Mutating a nanobody against the 3' DNA-binding domain of primosomal protein N'

The target is a primosomal protein N' 3' DNA-binding domain-containing protein from Rhizobiaceae.

Target sequence, possibly a single domain: MTEATALLVAAVKFKWQKDDKTYDYFIPNGLAPLVEVGRKVVVETARGETTVEVVSIKSESEKAQKTILRIVEPEVADEGEKA

Starting nanobody binder, numbered sequentially along the chain: EVQLQASGGGLVQAGGSLRLSCAASGRTSSILVYAWFRQAPGKEREFVTAIDLIYGRTSYTDSVKGRFTISRDNAKNTVYLEMNSLKPEDTAVYYCATSRELSRNLRRKRGGYDYWGQGTQVTVSS

This is the structural model for those sequences.
């Protein structure tokens, strides 16, 4: 039996949260190499697109329904590499 | 369901070396983290080391840093624990465990792991 191609799941936390509850979103295969714990990502909610933080990655989830739309790249110009 | 078989334990003199193996079978595609724990007589089971299968990160408890190395075989569902410079205080039953969840901190308590092996005895004589 060959394994099914299953998506990894990101457990995320919304910026406004004060509790430790997390919410599960599927990670599309094209984003999997870019999603890591601590990464900011964009998800779709009932109120529109929202930036959230990945707090763990799971190999399966019974509650995930929607997917991550894209990652958020921090635009930090760090010039420390120049002499 | 994941089955884990730990092996390679034995009796060794202080300063000696052992290599433990943990072979996984069953739903191995669900494994994101392998860990080793140990339990000495009369003590609670404690974290020794872990490796994540997504990024290859490792974590070690302070008492084994520089002496123990966790690694995996890319072709097998097997992780290893190379134990060098063994001390009598390393005497314990060593357990391997797996998790379906990868968090920022690889050092997690027993409750963070889904499946456990039966353990292998390591005895270090002085």
């Amino acid at each position: 039996m060959t394994e099914a191609t299953a998506l990894l799941v990101a457990a995320v936390k919304f910026k406004w949260q004060k509790d430790d509850k997390t919410y599960d979103y599927f990670i599309p295969n094209g984003l999997a190499p870019l999603v890591e714990v601590g990464r900011k990502v964009v998800v779709e909610t009932a109120r529109g697109e929202t930036t959230v933080e990945v707090v763990s990655i799971k190999s399966e989830s019974e509650k995930a329904q929607k997917t991550i739309l894209r990652i958020v790249e921090p635009e930090v110009a760090d010039e420390g590499e120049k002499a | 369901e994941v089955q884990l078989q730990a092996s390679g334990g034995g009796l060794v003199q202080a300063g000696g070396s052992l290599r433990l193996s943990c072979a996984a079978s069953g739903r191995t595609s669900s494994i994101l983290v392998y860990a080793w724990f140990r339990q000495a007589p009369g003590k609670e089971r404690e974290f020794v080391t872990a490796i994540d299968l997504i990024y290859g990160r490792t974590s070690y408890t302070d008492s084994v840093k520089g002496r123990f190395t966790i690694s995996r075989d890319n072709a097998k569902n097997t992780v290893y624990l190379e134990m060098n410079s063994l001390k009598p205080e390393d005497t314990a039953v060593y357990y391997c465990a797996t998790s379906r969840e990868l968090s920022r901190n690889l050092r997690r308590k027993r409750g963070g792991y889904d499946y456990w092996g039966q353990g292998t005895q390591v005895t270090v004589s002085s």

All structures and binding outcomes here are computed, and none is measured.

Mutant 1 makes S29D and R100I in the starting binder. S29 grazes target E3, while R100 hydrogen-bonds through its backbone to target S59 and forms a salt bridge with E60. Do the mutations leave binding intact?

Result: No, they impair predicted binding. I100 keeps the backbone bonds but loses target E60, and D29 makes no lasting contact. The missing salt bridge is a plausible cause, though D29 may contribute. The starting design remains the current lead.

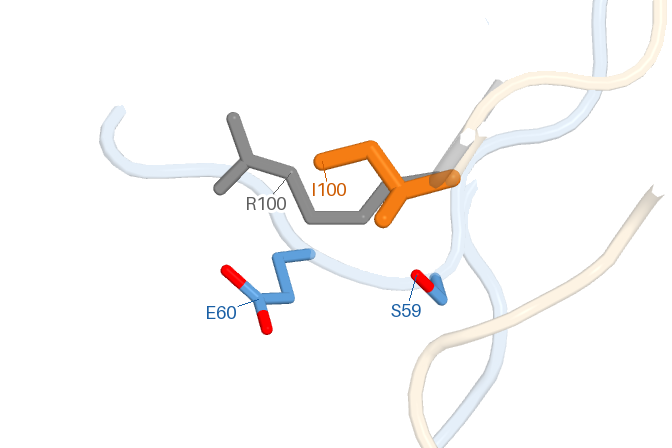
R100I beside target S59 and E60, with the old side chain gray, the new one orange and target residues blue. These views use one predicted model apiece and draw its polar contacts as dashes; only those that persist from model to model count as bonds in the text.

Mutant 2 carries I54L and Y55F in CDR2. Both original residues rest against target I57, and Y55 also touches target E36 and hydrogen-bonds to the backbone of V35. How does this pair rate for binding?

Result: Beneficial, the prediction says, and this becomes the current lead. L54 reaches target L8 as well as I57, while F55 keeps its packing without the hydrogen bond. Leucine's shape may suit this hydrophobic patch better, and the tyrosine hydroxyl appears dispensable.

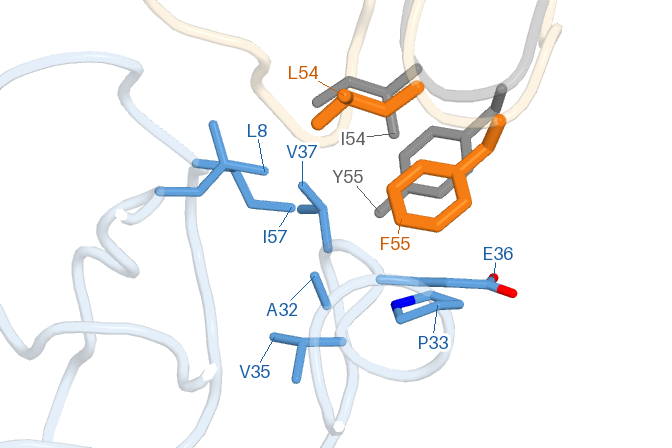
I54L and Y55F with target L8, V35, E36 and I57.

Consider mutant 3, R100K and L102Y in CDR3. R100 engages target S59 and E60, and L102 shares a backbone hydrogen bond with target I57. Does the pair raise, lower or preserve binding?

Result: It lowers predicted binding sharply. K100 retains arginine's bonds, and Y102 adds contact with target V37 and I57. Binder R104 trades a salt bridge with target E53 for a bond to the V37 backbone. The bulky tyrosine may displace the loop, but the contacts give no clear explanation.

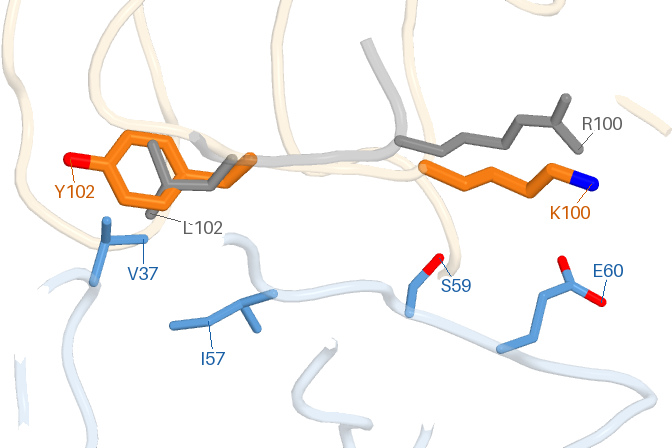
R100K and L102Y with target V37, I57, S59 and E60.

Mutant 4 makes L102F alone, at the residue whose backbone pairs with target I57. Does binding survive intact?

Result: No, predicted binding is severely impaired, and no reliable bound arrangement emerges. An aromatic ring is probably too bulky where the two backbones meet.

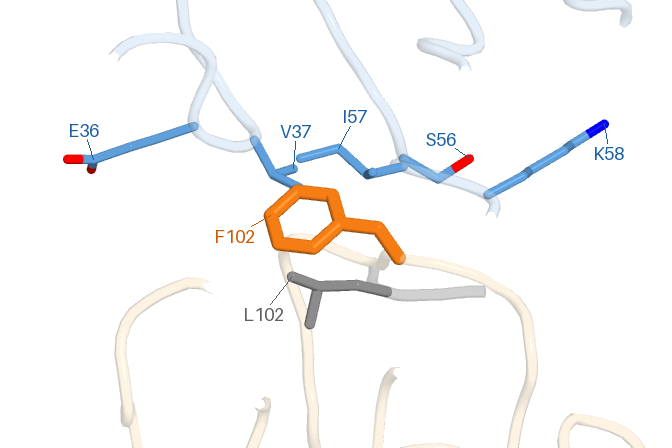
L102F near target V37, S56, I57 and K58.

Mutant 5 combines L32N and L102V. L32, in CDR1, lies against target I57, K58 and S59, and L102 bonds to the target backbone at I57. How does this modification rate?

Result: Very harmful, most likely, as the modelled binder has no dependable placement. Asparagine may spoil the hydrophobic packing, or valine may be too short; this pair cannot separate the two.

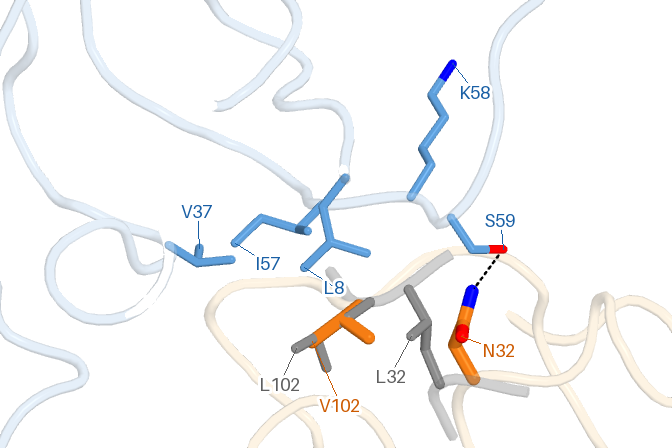
L32N and L102V with target L8, V37 and I57 to S59.

Consider mutant 6, S30T and L54F. S30, in CDR1, makes a backbone hydrogen bond to target S59, and L54 touches target L8 and I57. Does binding rise, fall or hold?

Result: It is predicted to fall steeply. T30 keeps the bond and adds contact with target E60, while F54 touches target L8 but loses I57. The ring may fit poorly in leucine's place.

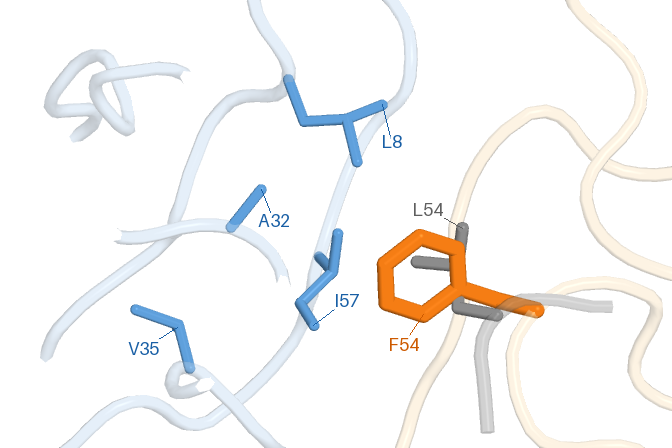
L54F among target L8, A32, V35 and I57.

Mutant 7 pairs S30T with Y34M, also in CDR1. S30 bonds to target S59, and Y34 has no persistent target contact. Do these mutations leave binding intact?

Result: Yes, and they improve predicted binding, so both join the current lead. T30 keeps the same bond and M34 makes no lasting contact, which leaves the gain unexplained. Since threonine is acceptable here, L54F is the likelier culprit in mutant 6.

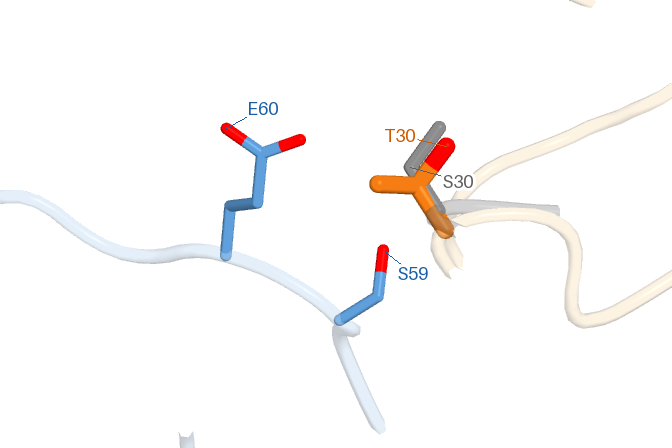
S30T beside target S59 and E60.

Mutant 8 carries E101Q and L102A. E101, in CDR3, hydrogen-bonds to target S56 and lies against K58. In the current lead, L102 both bonds to and packs against target I57. How do these mutations rate?

Result: Strongly harmful to predicted binding. Q101 retains glutamate's contacts, while A102 keeps only the backbone bond. Lost hydrophobic packing may be responsible, as may the removal of a negative charge near target K58.

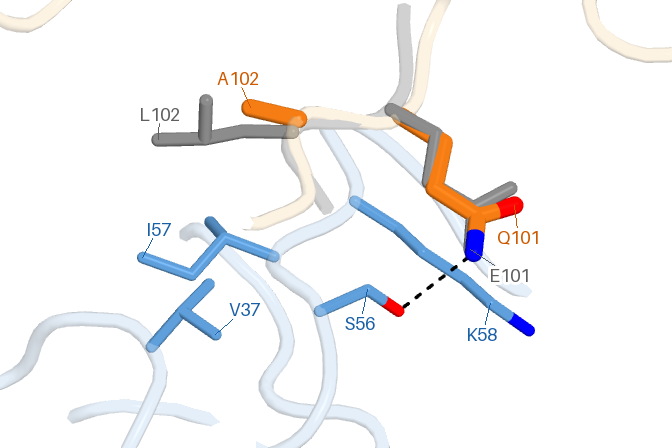
E101Q and L102A with target V37, S56, I57 and K58.

Consider mutant 9, L32R and F55L. L32 covers target I57 to S59, and F55 touches target P33, V35, E36 and I57. Is binding raised, lowered or preserved?

Result: It is greatly lowered in the prediction, which yields no trustworthy complex. A long, positive arginine seems ill suited beside target I57 and K58, although losing the binder's F55 ring could also matter.

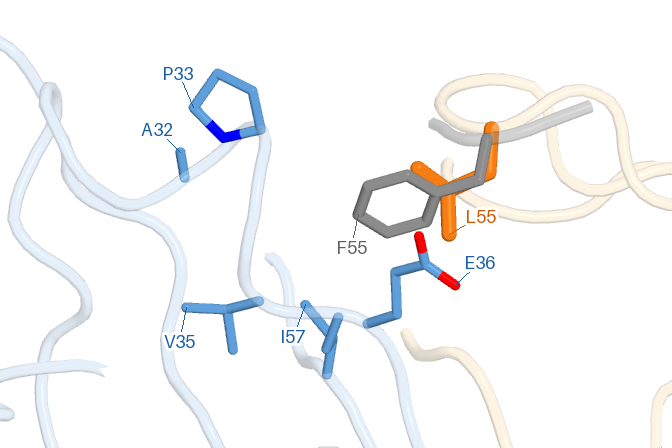
F55L near target P33, V35, E36 and I57.

Mutant 10 makes L54Y alone, replacing the leucine that meets target L8 and I57. Does it leave binding intact?

Result: No, it badly impairs predicted binding. Y54 keeps both contacts and even hydrogen-bonds to the backbone of target A32, but binder F55 loses target P33. As with phenylalanine, the ring may crowd this patch, at a cost that an extra hydrogen bond does not repay.

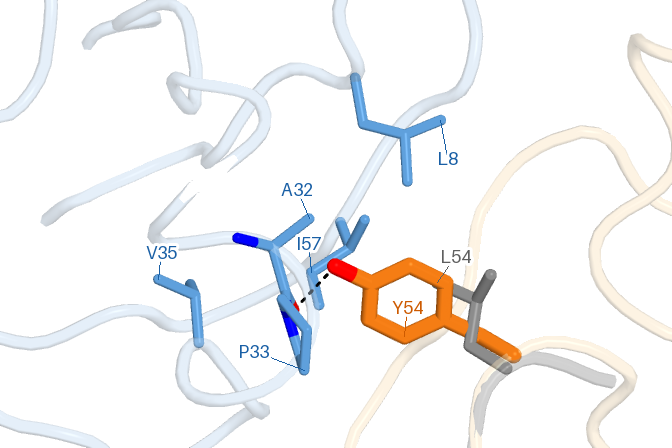
L54Y with target L8, A32, P33 and I57.

Mutant 11 makes L32F, at the leucine lying along target I57, K58 and S59. How does it rate as a modification?

Result: Very harmful, by computation, with no convincing bound position. Phenylalanine is also hydrophobic, so this site appears to select for size and shape.

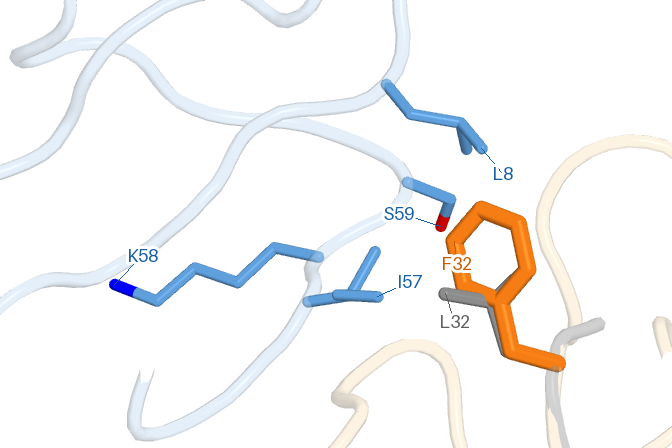
L32F beside target L8, I57, K58 and S59.

Consider mutant 12, F55A and R104L. F55 spans target P33, V35, E36 and I57, and R104, in CDR3, forms a salt bridge with target E53. Does the pair raise, lower or preserve binding?

Result: It lowers predicted binding. L104 exchanges the salt bridge for contact with target V37, A55 has no stable partner, and binder L54 and L102 both stop packing against target I57. Removing the ring plausibly loosens the hydrophobic cluster, though neither mutation is tested alone.

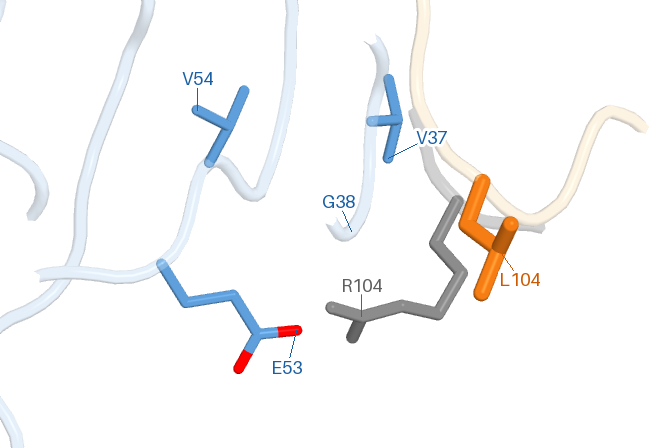
R104L with target V37, G38, E53 and V54.

Mutant 13 combines T30N and E101Y. T30 bonds to target S59, and E101 meets target S56 and K58. Does binding stay intact?

Result: No, it is expected to suffer greatly, and the binder cannot be placed with confidence. Tyrosine adds bulk and removes charge against the target strand, which could explain this, but N30 may share the blame.

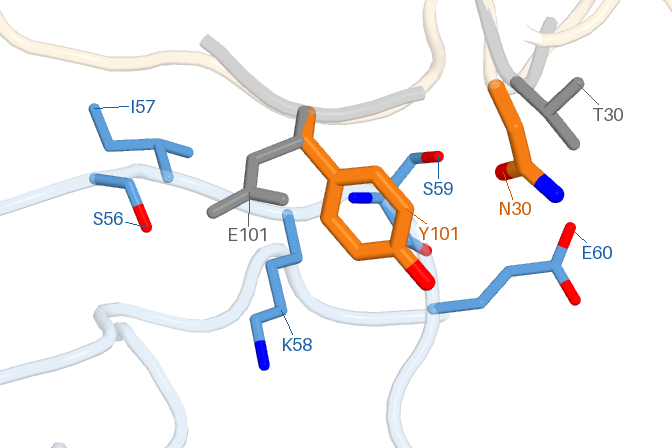
T30N and E101Y along target S56 to E60.

Mutant 14 makes G56D, at a CDR2 glycine with no regular target contact. How does it rate?

Result: Neutral, most likely, with predicted binding about the same, so the current lead stands. D56 also finds no partner, which may be why it is tolerated, even though binder F55 loses contact with target I57.

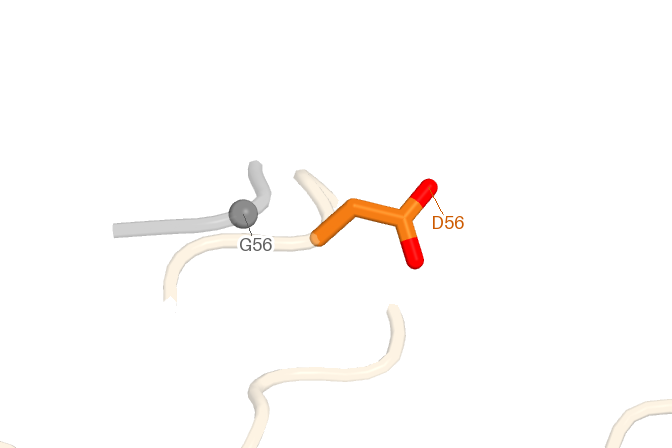
G56D, with no target residue near enough to show.

Consider mutant 15, K109P, at a CDR3 lysine with no regular target contact. Does it raise, lower or preserve binding?

Result: It raises predicted binding and enters the current lead. P109 does not engage the target, but its neighbor R110 now hydrogen-bonds to the backbone of target D20 and rests on V55. Proline restricts backbone motion and may hold the loop where that arginine can reach.

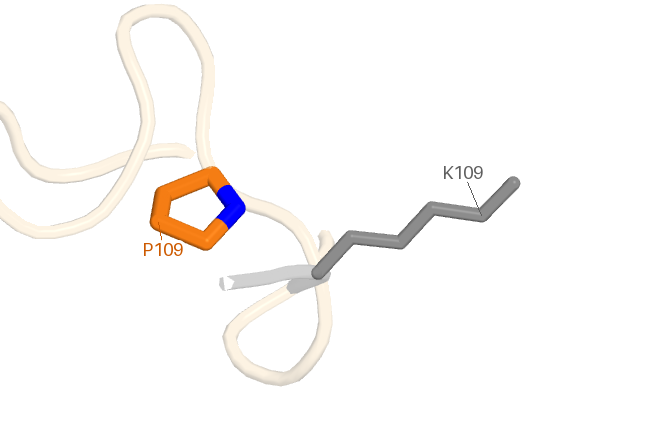
K109P, with no target residue near enough to show.

Mutant 16 makes R104Y. In the current lead, R104 only brushes target V37 and V55. Does the mutation leave binding intact?

Result: Yes, predicted binding is essentially untouched, and the current lead is kept. Y104 brushes the same residues, suggesting that this position is now peripheral.

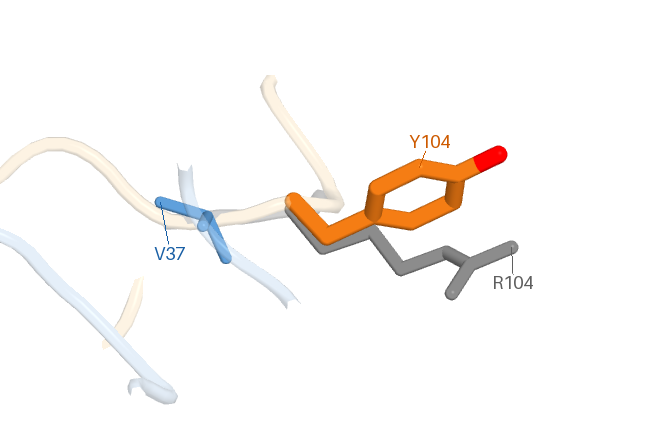
R104Y beside target V37.

Mutant 17 carries L102F and R110K. L102 bonds to and packs against target I57, while R110 reaches target D20 and V55. How does this pair rate?

Result: Very harmful to modelled binding. F102 keeps its contacts and adds target V37, and binder S103 meets target S56, but K110 merely skims target D20 and T22. Binder T30 and L54 lose their packing against target E60 and I57, respectively. The ring probably shifts the binder, consistent with mutant 4, so lysine's own cost is uncertain.

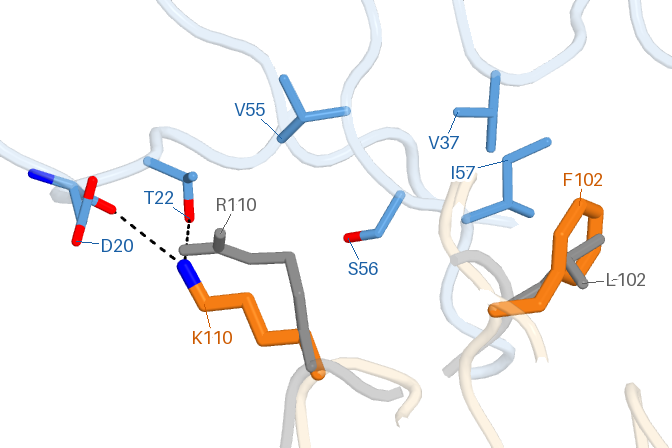
L102F and R110K with target D20, T22, V37, V55 and I57.

Consider mutant 18, L32Q. L32 now touches target L8 as well as I57, K58 and S59. Does binding rise, fall or hold?

Result: Predicted binding falls drastically, leaving no credible docked structure. Glutamine is near leucine in size but polar, so this site seems to need hydrophobic character as well as fit.

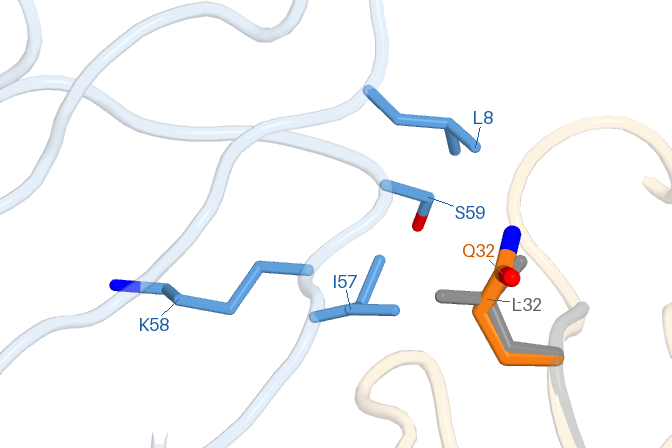
L32Q near target L8, I57, K58 and S59.

Mutant 19 combines F55H and L102I. F55 rests on target P33 and E36, and L102 bonds to and packs against target I57. Do these mutations leave binding intact?

Result: Yes, predicted binding is about the same, and the current lead stays. H55 retains target E36 and I102 keeps the backbone bond, although packing against target P33, V55 and I57 thins. Histidine preserves a ring and isoleucine preserves aliphatic bulk, which may be enough.

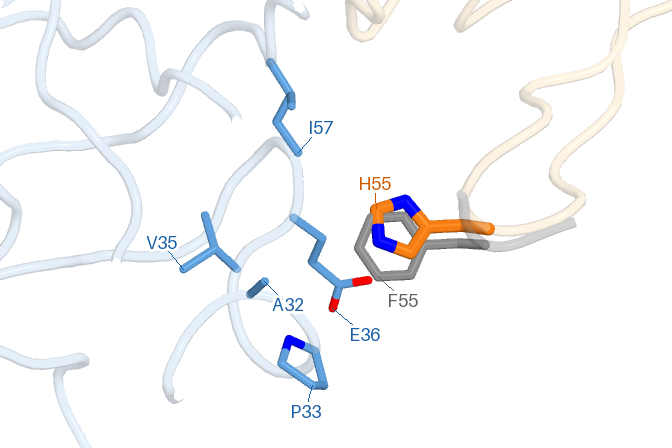
F55H with target P33, V35, E36 and I57.

The best design overall is mutant 15, which carries S30T, Y34M, I54L, Y55F and K109P. It is predicted to bind far better than the starting nanobody, with a confidently modelled interface.

Final sequence: EVQLQASGGGLVQAGGSLRLSCAASGRTSTILVMAWFRQAPGKEREFVTAIDLLFGRTSYTDSVKGRFTISRDNAKNTVYLEMNSLKPEDTAVYYCATSRELSRNLRRPRGGYDYWGQGTQVTVSS

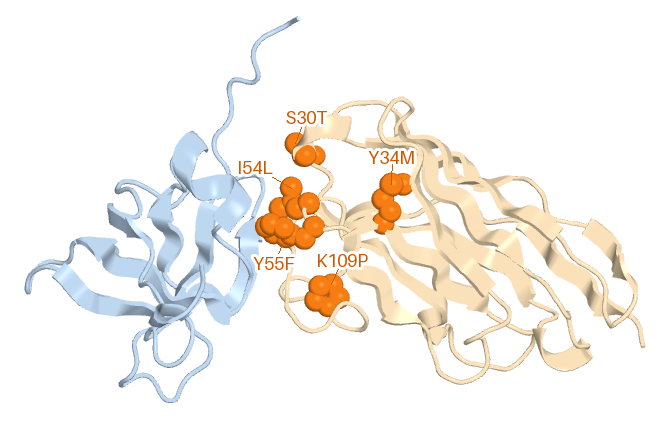
The final complex, with the target pale blue, the binder pale orange and side chains that differ from the start as orange spheres.

The predictions favor a binder that follows the target from V55 to E60. Binder R100 and L102 pair their backbones with target S59 and I57, and hydrophobic side chains pack nearby. Binder position 32 favors leucine, with both phenylalanine and glutamine very costly. Position 54 favors leucine against target L8 and I57, and position 102 favors leucine, with isoleucine apparently tolerated. A ring at binder position 55 seems useful against target P33 and E36.

Around this core, the favored design keeps polar partners: binder R27 and R100 for target E60, binder T30 for target S59, and binder E101 for target S56 and K58. Their separate contributions are untested. Proline at binder position 109 is favored, probably because it presents R110 to target D20 and V55, while binder positions 56 and 104 show some freedom. The predictions argue against aromatic side chains at binder positions 32, 54 and 102, against polar ones at 32 and, less certainly, against shrinking 55 or 102 or replacing E101.